User: The target is a MarR family transcriptional regulator from Pseudomonadota.

Target sequence: MTDITSDSVAGRRMSRSSAAQSTTNGASRPQPEDGPQTDLVACVELLFFAYRDFTGGPDAVLEEYGFGRAHHRVLHFVHRNPGLRVADLLDILKITKQSLARVLKQLIDKGFIMQRAGNDDRRERRLFVTAKGGRLADKLSIQQIKHIEAALAKAGPGAAEFARRFLFAMITESDRPRVEALVKLASETRA

Starting minibinder: QEEDEDERYFRLAKIFFKKYFKSEEELKKFLSKKTGMDFSGFTEDELIEIAANYFDIEIDKFFQ

Folding the sequences together gives this model.
Amino acid sequence: MTDITSDSVAGRRMSRSSAAQSTTNGASRPQPEDGPQTDLVACVELLFFAYRDFTGGPDAVLEEYGFGRAHHRVLHFVHRNPGLRVADLLDILKITKQSLARVLKQLIDKGFIMQRAGNDDRRERRLFVTAKGGRLADKLSIQQIKHIEAALAKAGPGAAEFARRFLFAMITESDRPRVEALVKLASETRA
Amino acid sequence: QEEDEDERYFRLAKIFFKKYFKSEEELKKFLSKKTGMDFSGFTEDELIEIAANYFDIEIDKFFQ
């Protein structure tokens, strides 16, 4: 599994539709009006460009350890949810068991994550970031939080609430209860 | 024999926690409250590894 986000190429087809519109003067021929559908295509493209730039700084930091985005995601969720189970990570990340095992082994071997059997569930391994792992996770998060903070400041008053509602509505409906619980639990634990 | 920055940070975290928590039991109680888990059977080093993530600002200030 090389890249979970490879299917985002569908936006290229929509970009070609947008690119068919000429920027000529339009003096003698009506130009197509910008409408709600044109604004929505812009949102599709903005989501791509925003995500591309959002991950650039973290990608550079991770490269120093030979880590990729899967390592970042595992580290992040374990850091935000001490004691998270391997099964919980599979549900969150939607990756294969084999891919997760490889990523976890690398993180454990390099001292970023530790695992222990829980007293309540002796057969299930519970995951914790080490002090070293927490420092890396925080370093990565600071870059992304600063990026979000700067963007919200430019977007104006009320942007944070509207962005949160918009992003949540983009989540697959059957996943929303799990995501809502995960986001609230992680915030309460860290904040 | 050089100590890397992460090993140094963990050693400093141990010093901080000896002053901040009066016993290992206090540390277990804190972590149980924060996570909802039982930490019986965890070593002191493991407890400190987890707890350091809640006191990173305080640890940094303590050794500045």

Model: All structures and binding changes here are computed predictions, with none measured.

User: Are F10Y and I50K together tolerated without loss of affinity?

Model: No, predicted affinity falls sharply. The binder's I50, in helix 3, rests against the target's M114 and F128, while F10 in helix 1 only grazes target A131. The variant has no reliable pose. A charged lysine probably suits that hydrophobic patch poorly, though the substitutions are not separated.

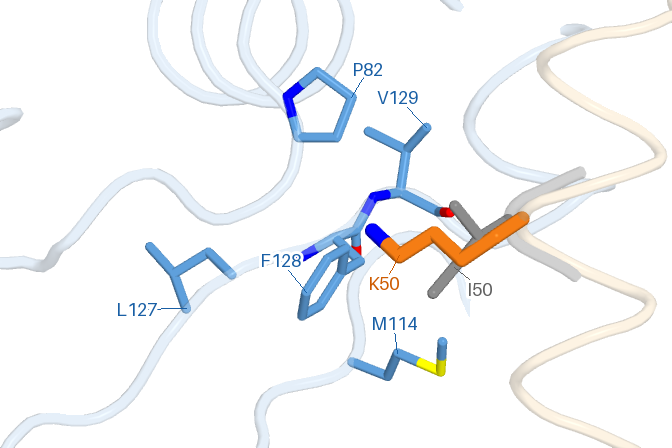
I50K laid onto the baseline's pose near target M114 and F128, with the old side chain gray, the new one orange and target residues blue. Here and below, any dashes link polar atoms that lie close in one sampled model; only those that persist from model to model count as bonds in the text.

User: Does N53Y weaken or strengthen the binder's grip?

Model: It greatly weakens the predicted grip. N53, in helix 3, lies against the target's H79 and hydrogen-bonds to the backbone of target V129. With tyrosine, no convincing complex emerges, perhaps because the bulky ring cannot reproduce the small amide's bond.

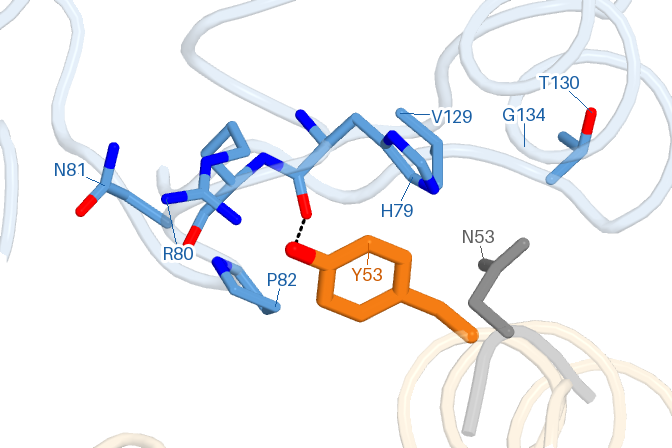
N53Y near target H79, V129 and T130.

User: Is the E5Q, Y54F variant a downgrade from the baseline?

Model: No, it is predicted to be a lateral move. In helix 1, Q5 gives up the salt bridge E5 makes with target R135. In helix 3, F54 settles against target P82, which Y54 only brushes. The effects may cancel, or both may be small.

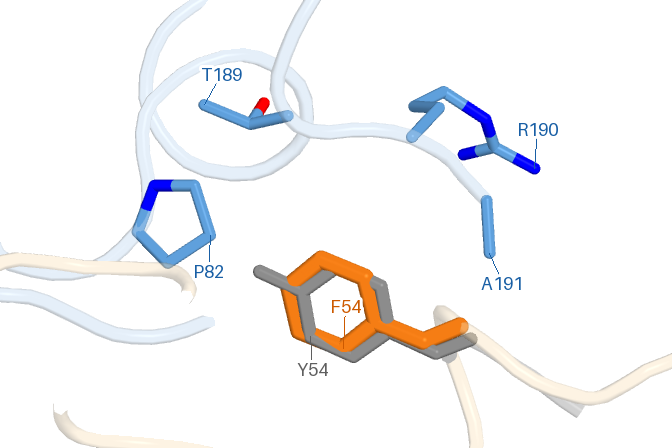
Y54F near target P82, T189 and R190.

User: What's the binding outcome of E5Q with Y54S?

Model: A large predicted reduction, with no dependable pose. This differs from the previous variant only in having serine instead of phenylalanine at binder position 54. The ring there seems to matter, either for covering target P82 or for supporting the binder's fold.

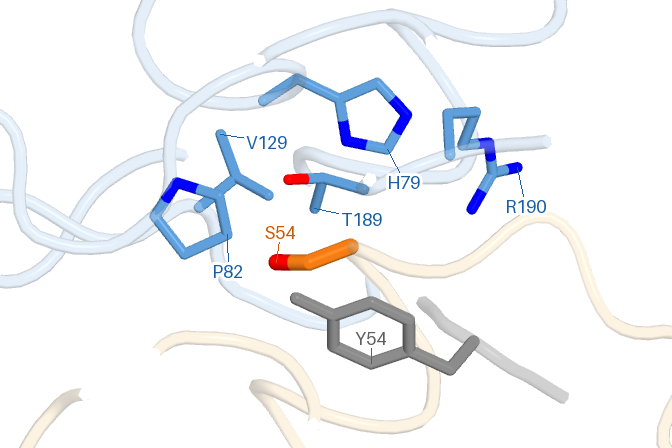
Y54S laid onto the baseline's pose near target H79 and P82.

User: Should Y9E with M37Y go into affinity maturation?

Model: No, the pair is predicted to undermine binding. In the baseline, Y9 in helix 1 leans on the target's A131 and R135, and the loop residue M37 on the target's R126 and F128. The variant's placement is uncertain, and either substitution could be responsible.

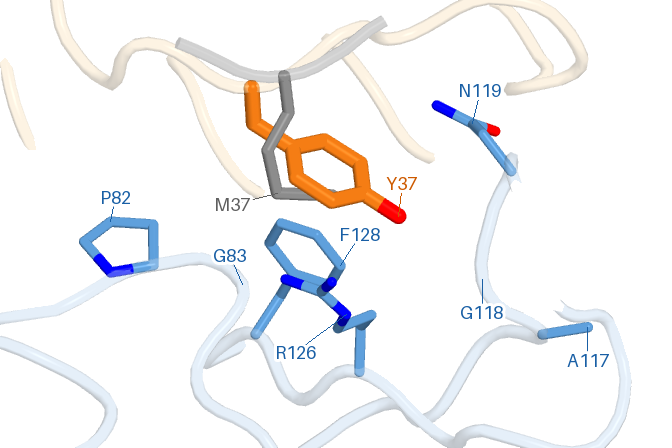
M37Y near target G83, R126 and F128.

User: Are E49M and Y54L tolerated together?

Model: No, much of the predicted affinity is lost, along with any clear pose. E49, in helix 3, sits against target T130 and hydrogen-bonds to the backbone of target A131 through both its main chain and its side chain. Methionine cannot make that side-chain bond, and leucine removes the ring near target P82. Both may contribute.

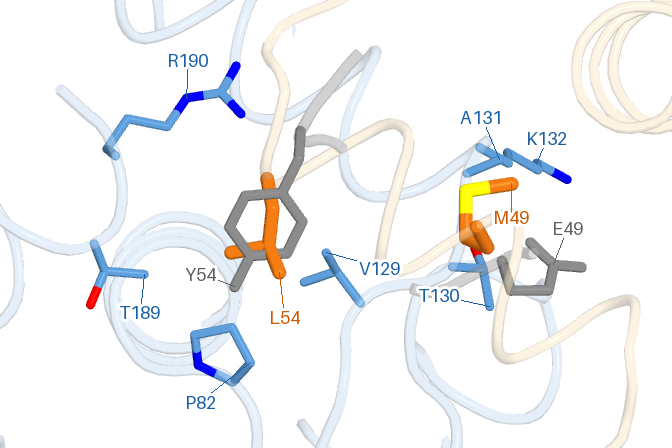
E49M and Y54L laid onto the baseline's pose near target P82, T130 and A131.

User: Does M37E loosen or tighten the grip?

Model: It tightens the predicted grip, and this variant becomes the baseline. Like methionine, glutamate lies against target F128, but it also reaches target G83 and turns the contact with target R126 into a salt bridge. That charge pairing probably explains the gain, even as binder E46 loses its packing against target R116.

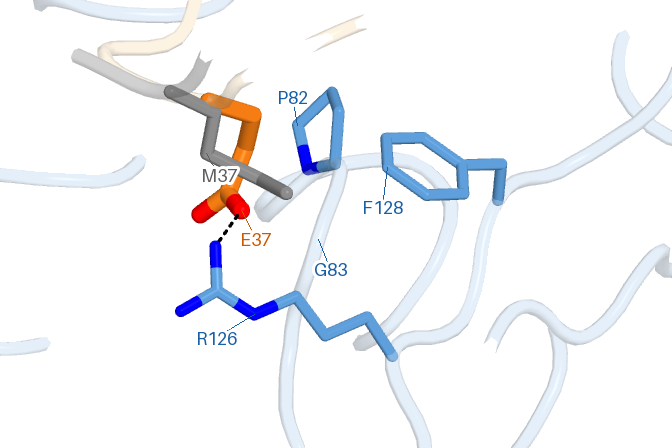
M37E near target G83, R126 and F128.

User: Should the E49Q, F63L variant count as a downgrade?

Model: No, it is a predicted upgrade, and both substitutions carry forward. Q49 keeps the glutamate's contacts with target M114 and T130 and its hydrogen bonds to target A131. Binder position 63, near the C-terminus, makes no lasting contact with either side chain, and binder E5 stops packing against target R135. The contacts do not explain the gain.

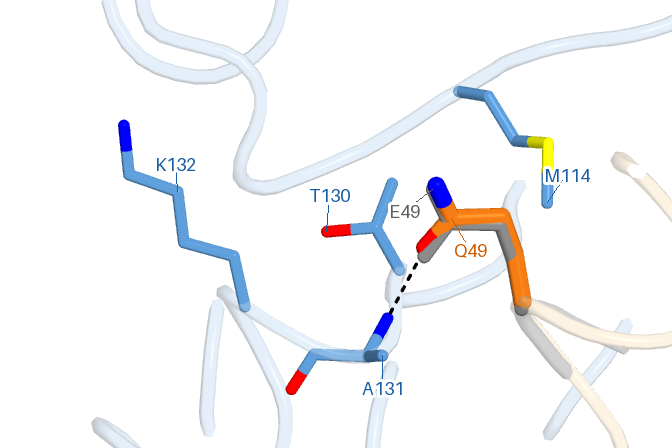
E49Q near target M114, T130 and A131.

User: What happens to binding with E37G and F39W?

Model: A steep predicted reduction, with no trustworthy pose. In the current baseline, E37 forms salt bridges with target R85 as well as R126, and its loop neighbor F39 rests on target F128. Glycine removes the charge and may loosen the loop, while tryptophan may be too large.

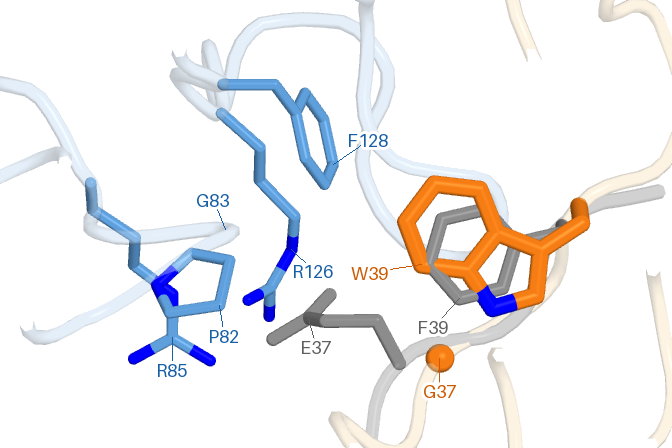
E37G and F39W near target R85, R126 and F128.

User: Does E5D with Y9E belong in affinity maturation?

Model: No, binding is expected to suffer. The shorter D5 loses what little contact E5 has with target R135. E9 still touches that arginine but forms no salt bridge, and loses the tyrosine's contact with target A131. Both variants containing Y9E fare worse, which hints that the ring is useful, though neither isolates it.

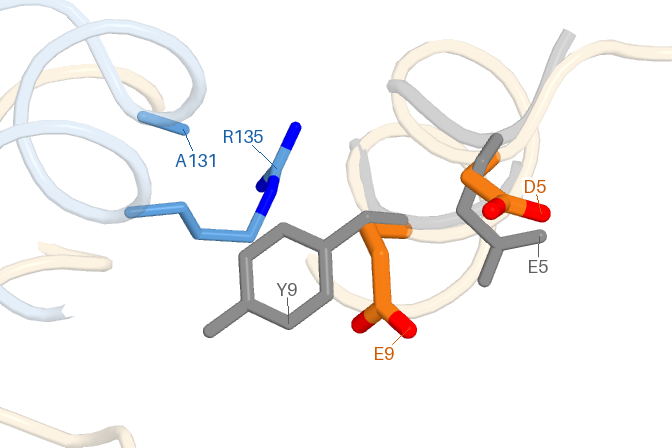
Y9E and E5D near target A131 and R135.

User: Is E46A tolerated without loss of affinity?

Model: No, predicted affinity drops heavily. E46, in helix 3, forms a salt bridge with target R116 and lies against target M114. Alanine loses the bridge and scarcely reaches the methionine. The binder's E37 also loses its bridge to target R85, and D38 its backbone hydrogen bond to target R126, suggesting that E46 helps seat the loop.

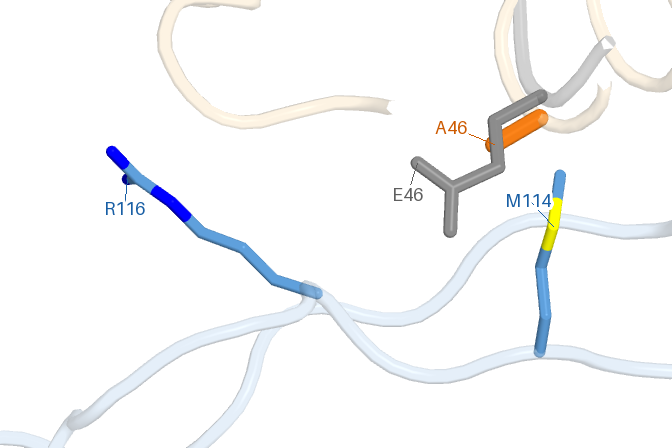
E46A near target M114 and R116.

User: Do T35M and D38E weaken or strengthen the grip?

Model: They weaken it considerably in the prediction. Binder position 35, in helix 2, contacts target P82 either way. In the loop, D38 hydrogen-bonds to target N119 and, through the backbone, to target R126, whereas E38 merely skims N119. Binder E37 also loses target G83 and R85, and Q49 loses target M114. The longer acid may displace the loop, but T35M could share the blame.

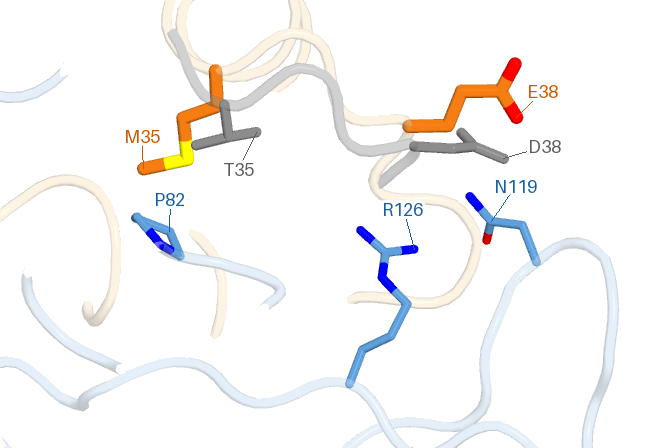
D38E and T35M near target P82, N119 and R126.

User: Is F42L with Y54F a step down from the baseline?

Model: Yes, a large predicted downgrade. The loop residue F42 spans target R116 and F128, while leucine reaches only R116. F54 again lies against target P82. Since Y54F appeared in an earlier neutral variant, losing the ring at binder position 42 is the likelier cause.

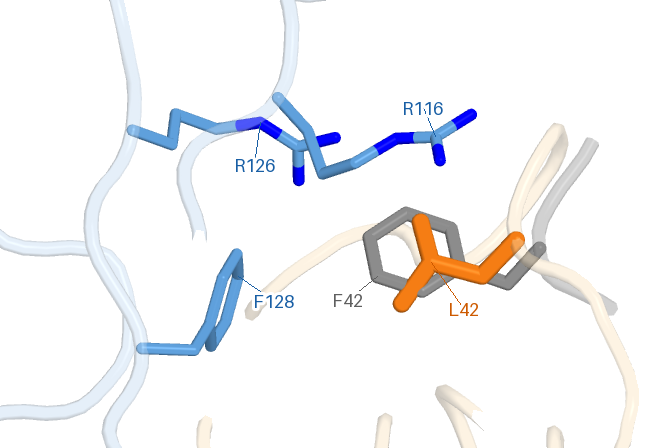
F42L near target R116, R126 and F128.

User: What's the binding outcome of F17L with D56S?

Model: A predicted improvement, making this the new baseline. D56, in helix 3, holds a negative charge close to target D138, whereas neutral serine only grazes it. Relieved repulsion is a plausible reason, despite binder Q49 losing contact with target M114. Position 17 in helix 1 stays off the interface, but F17L could act through the fold.

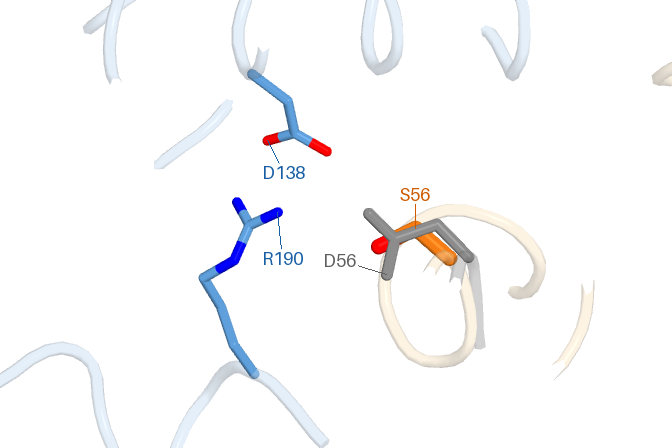
D56S near target D138 and R190.

User: Should A52S with I57K go into affinity maturation?

Model: No, the pair is predicted to reduce binding. Both sit in helix 3, where position 52 still just brushes target A131 and position 57 still has no stable contact. Binder G41 loses its backbone hydrogen bond to target R116, but the local contacts offer no clear cause.

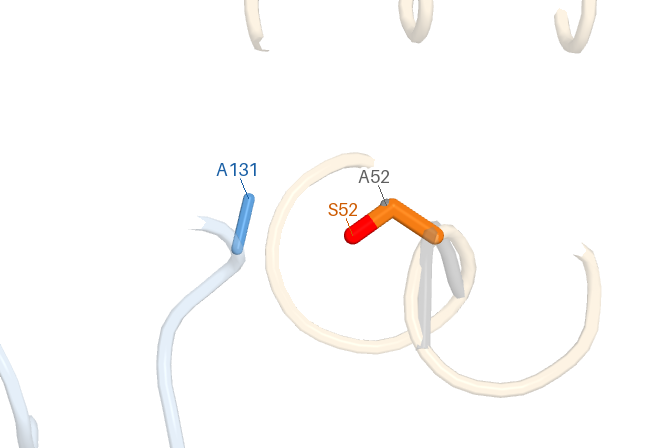
A52S near target A131.

User: Which design is best overall?

Model: The one carrying F17L, M37E, E49Q, D56S and F63L. It is predicted to bind far better than the start, with a confidently modelled interface.

Final sequence: QEEDEDERYFRLAKIFLKKYFKSEEELKKFLSKKTGEDFSGFTEDELIQIAANYFSIEIDKFLQ

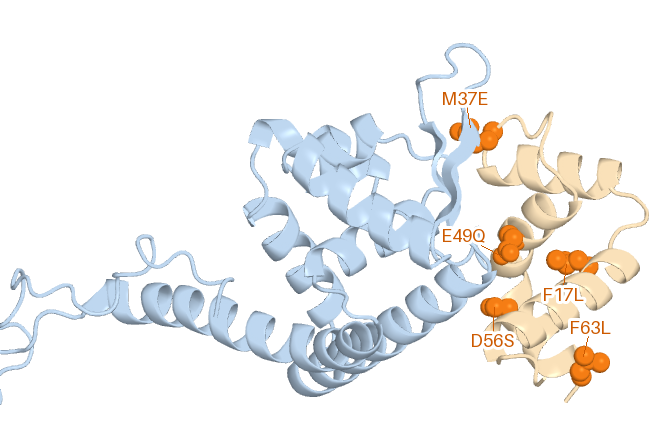
The final complex, with the target pale blue, the binder pale orange and the side chains that differ from the start as orange spheres.

User: What does this target want from a binder?

Model: The predictions favor hydrophobic side chains around the target's F128 and M114, supplied by binder F39, F42 and I50, and acids facing its arginines: E37 for R85 and R126, and E46 for R116. In helix 1, binder E5, D6 and Y9 meet the target's A131, K132 and R135, although E5 appears replaceable.

They also favor well-fitted polar groups, with binder D38 at target N119, and Q49 and N53 bonding to the target backbone from V129 to A131. An aromatic ring suits binder position 54, and a small neutral residue seems to suit position 56.

The clearest things to avoid are a bulky ring at binder position 53, alanine at 46 and serine at 54. Paired substitutions also argue, less directly, against charge at 50, shrinking F42, lengthening D38, replacing Y9 with an acid and placing a negative charge beside target D138.